Student: A phenylalanine sits among serines and charged residues on a helix of our target, a TfoX N-terminal domain-containing protein from Planctomycetota. The binder is a nanobody, and each chain is numbered sequentially.

Target: MAYNEEISSRIFRLLRRRKGLSGKKMFGGFAYLLHGNLCCGVRDDYLILRVGPDAYQQFLQSPHTREFAPAGRVMRGWVVVEQEGFEGEDDLQRLITQAVDFTLSLPPKDAA

Starting nanobody: QGQLVESGGGLVQPGGSLRLSCADAGDISDAYYLAWYRQAPGKERELVARINFFGNTNYADFVKGRFTISRDNAKSTLYLQMNSLKPEDTAMYYCARTDYVSRSGPSYDYWGQGTRVTVSA

Predicted starting complex, target first:
């Protein structure tokens, strides 16, 4: 189980002022949560984003983007973005903002 | 700001225990890594332990389960519990923090002045 901590620290810098931020090992990598809801994560050198069911098919058509299927079953509403898709800080910020916006639309969870 | 202040060092016999503390006038919850380093006379500074903001820890091989790093965000304090101390653990102990990890690993931006640990009979 491994994740690129350079990528993780770039995400941390975008999220560290957000209320309800937490994190845990998940999906064989590391995941960030907002108010107990999974938002995004890193495994190896790729980004995992929760974009939600409405945006899902549009995101899958983006370059460097593919389905997320951690146990052989596709998780609808989640995508993987390869490193080429977020090399720029502006690109990473845009992607993370999309996942944050979806995640904050969810009811907060009791677990903290 | 970046005022880190270590305490809890002292003289202890082999096999003894000490608990080091590092207080940060800032907010340690903003740090991606917090770490303990040590430097014995005539040697280079070396990593002892580090902890990221989620609680994931790494230890130097020489620790071998004897030390435990922890953090208390409410008190803005980093700790190192040191058990089964040996004479070779004698060193100045420093805490450090960083907000960023490069491809080469963490590069610590802020350091304390250190607290002395002496392990002798």
């Amino acid at each position: 189980m491994a994740y690129n901590e350079e990528i993780s620290s770039r995400i941390f810098r975008l999220l560290r002022r957000r209320k309800g931020l937490s994190g845990k090992k998940m999906f064989g990598g590391f995941a960030y949560l907002l108010h107990g809801n999974l938002c995004c994560g890193v495994r190896d050198d790729y980004l995992i984003l929760r974009v939600g069911p409405d945006a899902y098919q549009q995101f899958l058509q983006s370059p460097h983007t593919r389905e997320f299927a951690p146990a052989g079953r596709v998780m609808r509403g989640w995508v993987v973005v390869e490193q080429e898709g977020f090399e720029g800080e502006d690109d990473l910020q845009r992607l993370i903002t999309q996942a944050v916006d979806f995640t904050l639309s969810l009811p907060p969870k009791d677990a903290a | 700001q970046g005022q880190l202040v270590e305490s809890g060092g002292g003289l202890v016999q082999p096999g003894g225990s000490l608990r080091l503390s590092c207080a940060d006038a800032g907010d340690i919850s903003d740090a991606y890594y917090l770490a303990w380093y040590r430097q014995a006379p005539g040697k280079e500074r070396e990593l002892v332990a580090r902890i990221n903001f989620f609680g994931n820890t790494n230890y130097a091989d020489f620790v071998k389960g004897r030390f435990t790093i922890s953090r208390d965000n409410a008190k803005s304090t980093l700790y190192l519990q040191m058990n089964s101390l040996k004479p070779e653990d004698t060193a100045m102990y420093y805490c450090a923090r960083t907000d960023y990890v490069s491809r080469s690993g963490p590069s610590y931006d802020y350091w304390g002045q250190g607290t002395r640990v002496t392990v002798s009979a």

Tutor: Every structure and outcome we discuss is computed, with no assay behind it. Each candidate modifies the best design so far, the incumbent, and is judged against it.

Student: What do Ala31Val and Tyr32Val do in the binder's CDR1?

Tutor: They are predicted to be strongly deleterious. Binder Tyr32 hydrogen-bonds to target Glu5 and Ser8 and lies against Ser9 and that phenylalanine, Phe12, which binder Ala31 only grazes. The candidate has no reliable pose, perhaps because valine lacks tyrosine's reach and hydroxyl.

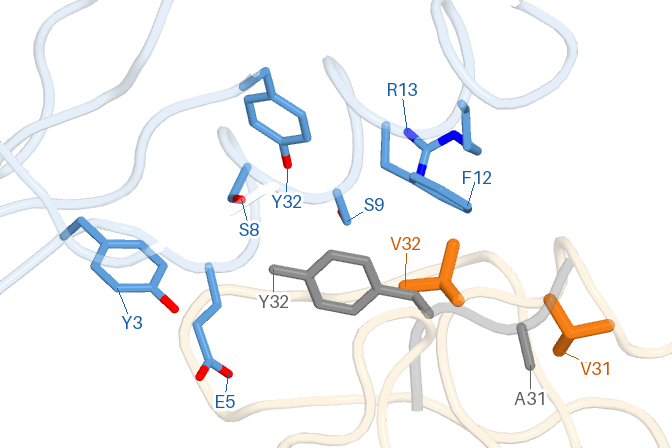
Tyr32Val and Ala31Val, with old side chains gray, new ones orange, and target residues including Glu5, Ser8 and Phe12 blue. Throughout, dashed lines are the polar contacts of just the one model drawn; the text counts only contacts that most of the models share.

Student: And Ala31Val with Tyr32His and Asn52Leu?

Tutor: Predicted binding is greatly reduced. Binder Asn52 only brushes target Tyr3 and Glu5. Histidine keeps a polar ring at 32 but may be too short, though the modelled complex is too uncertain to tell.

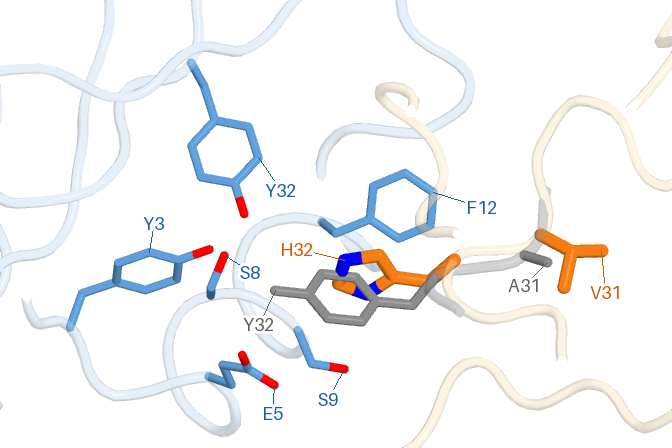
Tyr32His and Ala31Val beside target Glu5, Ser8 and Phe12.

Student: What about Tyr32Pro with Asn52Gly?

Tutor: That scores far below the incumbent, with no dependable placement. Proline removes the aromatic ring and constrains CDR1, while glycine may loosen CDR2.

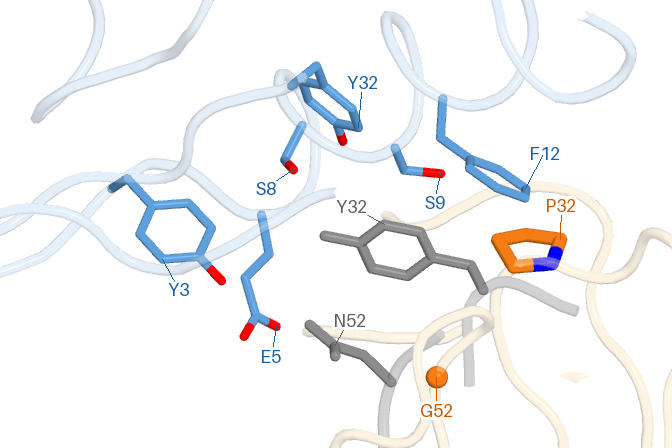
Tyr32Pro and Asn52Gly near target Tyr3, Glu5 and Phe12.

Student: Tyr32Arg, Phe54Arg and Ser102Tyr?

Tutor: They underperform badly in silico. Binder Phe54 rests on target Ser22, Gly23, Phe30 and the target's own Tyr32, while binder Ser102 hardly meets target Glu6. No clear pose emerges; charges plausibly fit poorly where two rings sit.

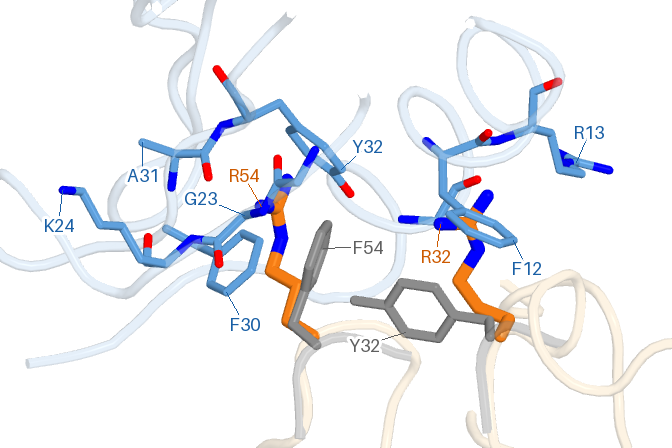
Tyr32Arg and Phe54Arg laid onto the earlier pose, near target Phe12, Gly23 and Phe30.

Student: What does Arg103Lys do in CDR3?

Tutor: It is predicted to bind more tightly, and becomes the incumbent. Arginine forms a salt bridge with target Glu6, whereas lysine, also positive, simply rests against it. These contacts do not explain the gain.

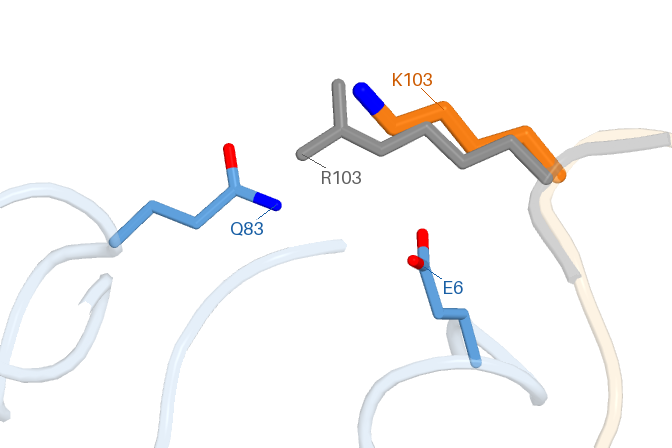
Arg103Lys with target Glu6 and Gln83.

Student: Asp30Gln together with Phe54Leu?

Tutor: The pair is predicted to be neutral, so the incumbent stays. Glutamine trades a salt bridge with target Arg17 for extra hydrogen bonding and packing with Arg16. Leucine keeps target Gly23 and Phe30 but loses target Tyr32. Elsewhere, binder Asp99 loses a salt bridge to target Arg13. Gains and losses may cancel.

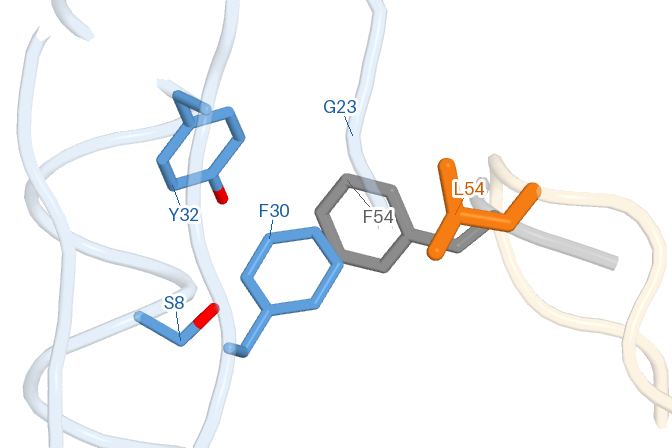
Phe54Leu beside target Gly23, Phe30 and Tyr32.

Student: How about Ala31Ile and Asn52Tyr?

Tutor: Predicted binding is reduced. Isoleucine, like alanine, only skims target Phe12. The new tyrosine hydrogen-bonds to target Glu5, but binder Tyr33 loses its own hold on that glutamate, and the Asp99 bridge to target Arg13 goes too. The added ring may merely displace a neighbor.

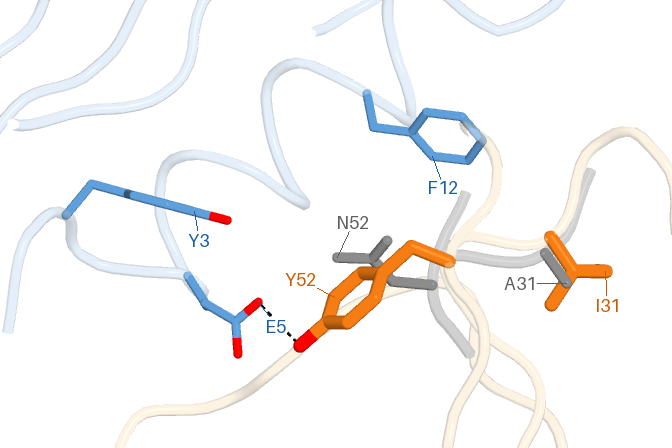
Asn52Tyr and Ala31Ile with target Tyr3, Glu5 and Phe12.

Student: Phe54Ile with Ser107Thr?

Tutor: This candidate outperforms the incumbent in silico and replaces it. Isoleucine holds target Gly23 and Phe30 while giving up target Tyr32, and binder Phe53 shifts from target Leu21 to Phe30. Neither residue at 107 makes lasting contact, so a better hydrophobic fit in CDR2 is plausible, though the changes are not separated.

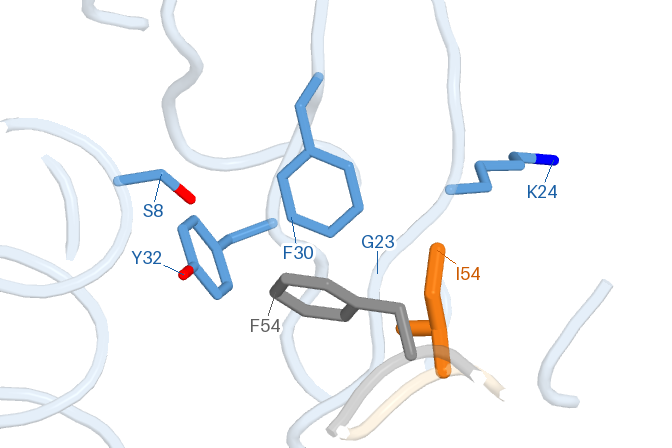
Phe54Ile near target Gly23, Lys24 and Phe30.

Student: What of Tyr32Arg, Asn56Ser and Val101Ile?

Tutor: They are predicted to be highly deleterious, leaving no trustworthy pose. Binder Val101 sits against target Glu5 and Ser9, and binder Asn56 scarcely reaches target Lys25. Losing the tyrosine is again a suspect, but extra bulk at 101 could contribute.

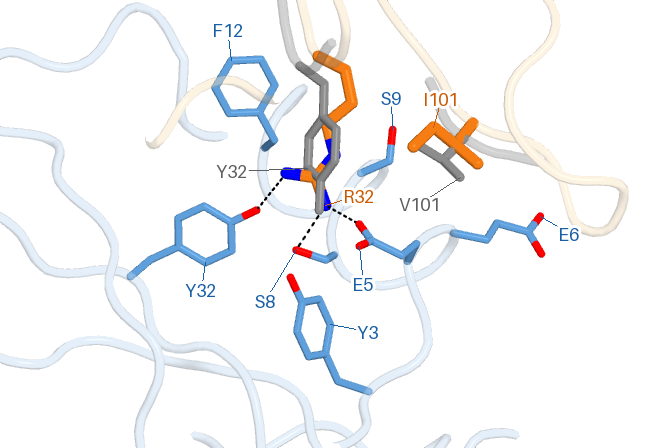
Tyr32Arg and Val101Ile by target Glu5, Ser9 and Phe12.

Student: Asp30Gly, Asn56Gly and Asp109Arg?

Tutor: Predicted binding is greatly improved, and all three are carried forward. Gly30 gives up the aspartate's salt bridge to target Arg17 and its contacts with Arg16, but binder Ser29 now lies against Arg16 and hydrogen-bonds to its backbone. Binder Tyr32 gains target Phe30, while binder Tyr100 loses target Glu6. Glycine may let CDR1 settle differently. Gly56 and Arg109 make no persistent contact, yet cannot be ruled out.

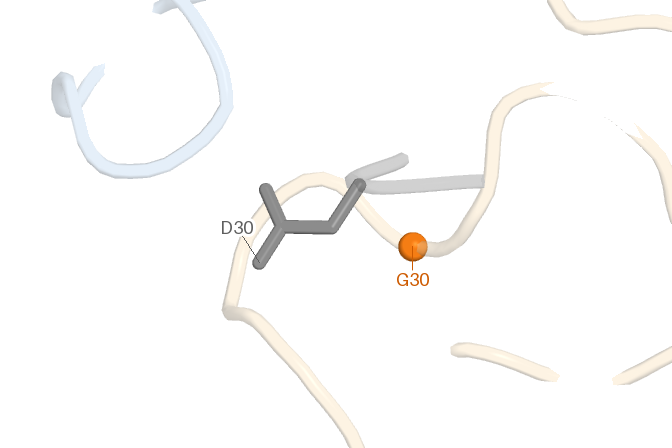
Asp30Gly, with the old binder laid onto the new pose and no target residue close enough to draw.

Student: And Tyr32Phe with Phe53Ile?

Tutor: That candidate is predicted to bind much more weakly. Phenylalanine at 32 keeps most of the packing but, lacking the hydroxyl, loses the hydrogen bonds to target Glu5 and Ser8. Binder Phe53 spans target Phe12, Leu21, Ser22, Gly23, Phe30 and Tyr32; isoleucine reaches only the phenylalanines. Either loss could matter.

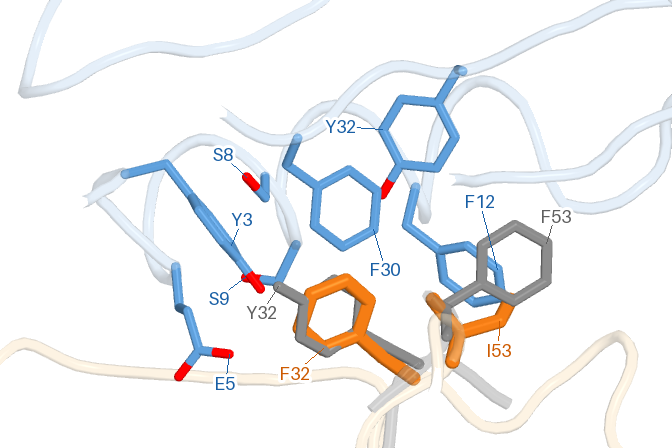
Tyr32Phe and Phe53Ile among target Glu5, Ser8, Phe12 and Phe30.

Student: Ile54Asn alone?

Tutor: It scores far below the incumbent. Isoleucine by now touches target Tyr3, Gly23, Lys24, Lys25 and Phe30, and asparagine retains only Phe30. Binder Ser29 also lets go of target Arg16. This patch appears to prefer a nonpolar side chain to an amide, which is costly to take out of water.

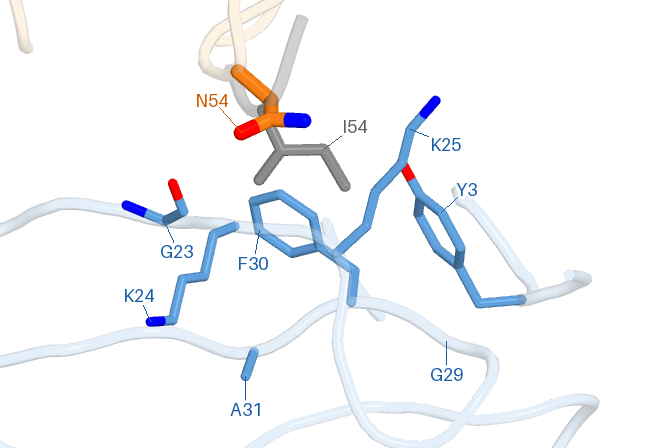
Ile54Asn beside target Tyr3, Gly23, Lys24, Lys25 and Phe30.

Student: Ala31Ser, Ser102Thr and Lys103Arg?

Tutor: Predicted binding is sharply reduced. Binder positions 31 and 102 stay at the margins, and arginine replaces lysine's backbone hydrogen bond to target Glu6 with a salt bridge. Binder Ser29 loses target Arg16, and binder Tyr32 loses target Phe30. This agrees with the earlier preference for lysine, but the local contacts hardly explain so large a drop.

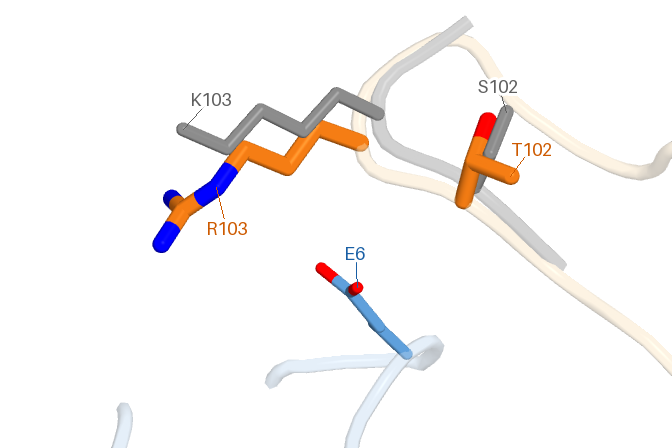
Lys103Arg and Ser102Thr near target Glu6.

Student: What happens with Phe53Leu and Asp99Gln?

Tutor: They underperform severely in silico, and the binder cannot be placed with confidence. Binder Asp99 contacts target Phe12 and Arg13 and forms a salt bridge with Arg16. Glutamine lacks that charge and leucine lacks the broad ring, so both may contribute.

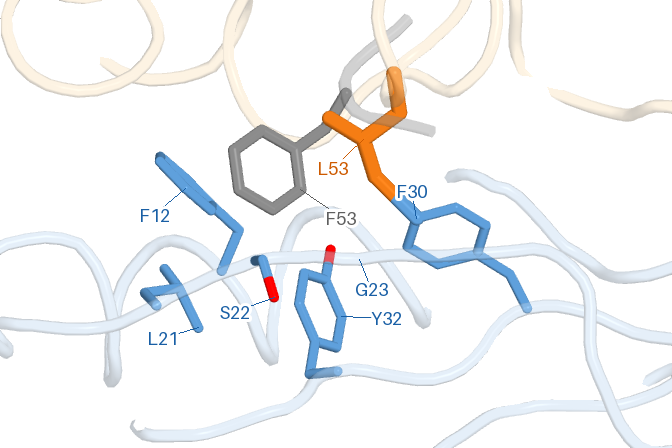
Phe53Leu amid target Phe12, Leu21, Phe30 and Tyr32.

Student: And Asp99Phe?

Tutor: It is predicted to bind more weakly. The ring lies against target Phe12, Arg13 and Arg16, and the backbone hydrogen bond to Arg13 survives. However, the salt bridge disappears, as does binder Ser29's hold on target Arg16. Packing seems an incomplete substitute for charge here.

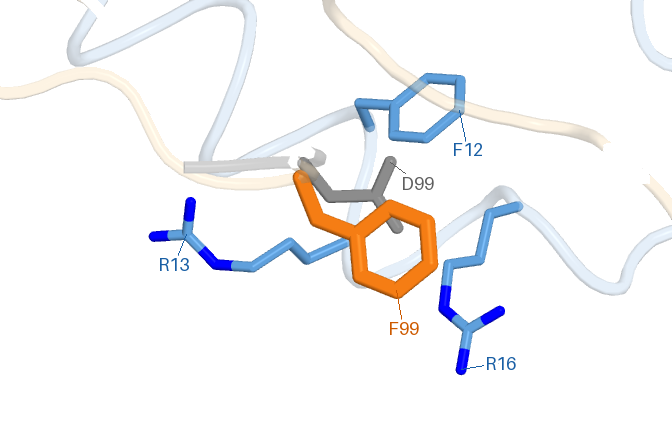
Asp99Phe with target Phe12, Arg13 and Arg16.

Student: Ile28Gln, Asn52Ala and Phe53Ser?

Tutor: They score far below the incumbent, without a credible pose. In the incumbent, Ile28 leans on target Arg17, and Asn52 hydrogen-bonds to target Tyr3 and Glu5. Alanine has no polar side chain, and serine probably cannot fill Phe53's space, but blame cannot be apportioned.

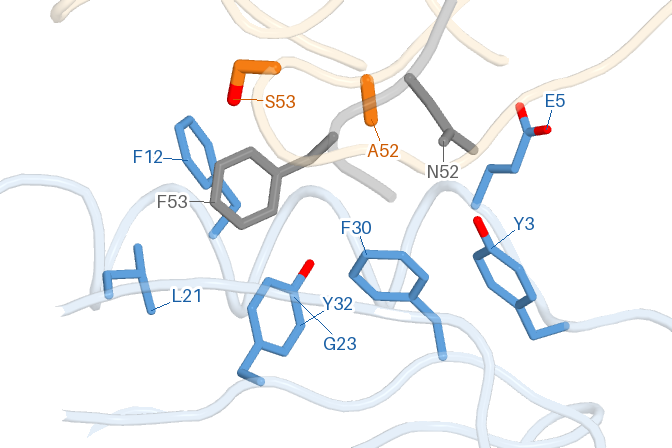
Phe53Ser and Asn52Ala near target Tyr3, Glu5, Phe12 and Phe30.

Student: Which design comes out best overall?

Tutor: The one carrying Asp30Gly, Phe54Ile, Asn56Gly, Arg103Lys, Ser107Thr and Asp109Arg. It is predicted to bind much more tightly than the start, with a confidently modelled interface.

Its sequence: QGQLVESGGGLVQPGGSLRLSCADAGDISGAYYLAWYRQAPGKERELVARINFIGGTNYADFVKGRFTISRDNAKSTLYLQMNSLKPEDTAMYYCARTDYVSKSGPTYRYWGQGTRVTVSA

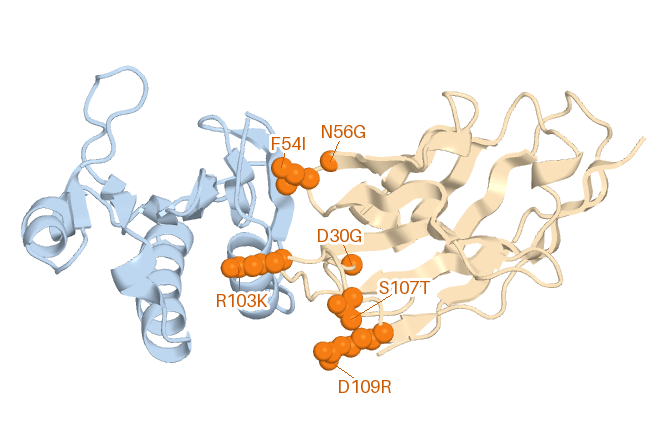
The final complex, with the target pale blue, the binder pale orange and side chains that differ from the start as orange spheres.

Student: So what does this target want from a binder?

Tutor: The predictions favor tyrosine at binder position 32, with its ring on target Phe12 and hydrogen bonds to Glu5 and Ser8, and phenylalanine at 53, spanning helix and strands. Every candidate replacing either scores far lower, though always alongside other changes. They also favor a hydrophobic residue such as isoleucine at 54 against target Gly23 and Phe30, aspartate at 99 facing target Arg16, and lysine over arginine at 103. Binder Tyr33 and Asn52 supply hydrogen bonds to target Glu5, and glycine at 30 may help Ser29 reach target Arg16.

The predictions argue against polar residues at 54, losing the charge at 99, and possibly bulk at 52. Avoid judging a change by one new salt bridge or hydrogen bond, since neighboring contacts can be lost in exchange.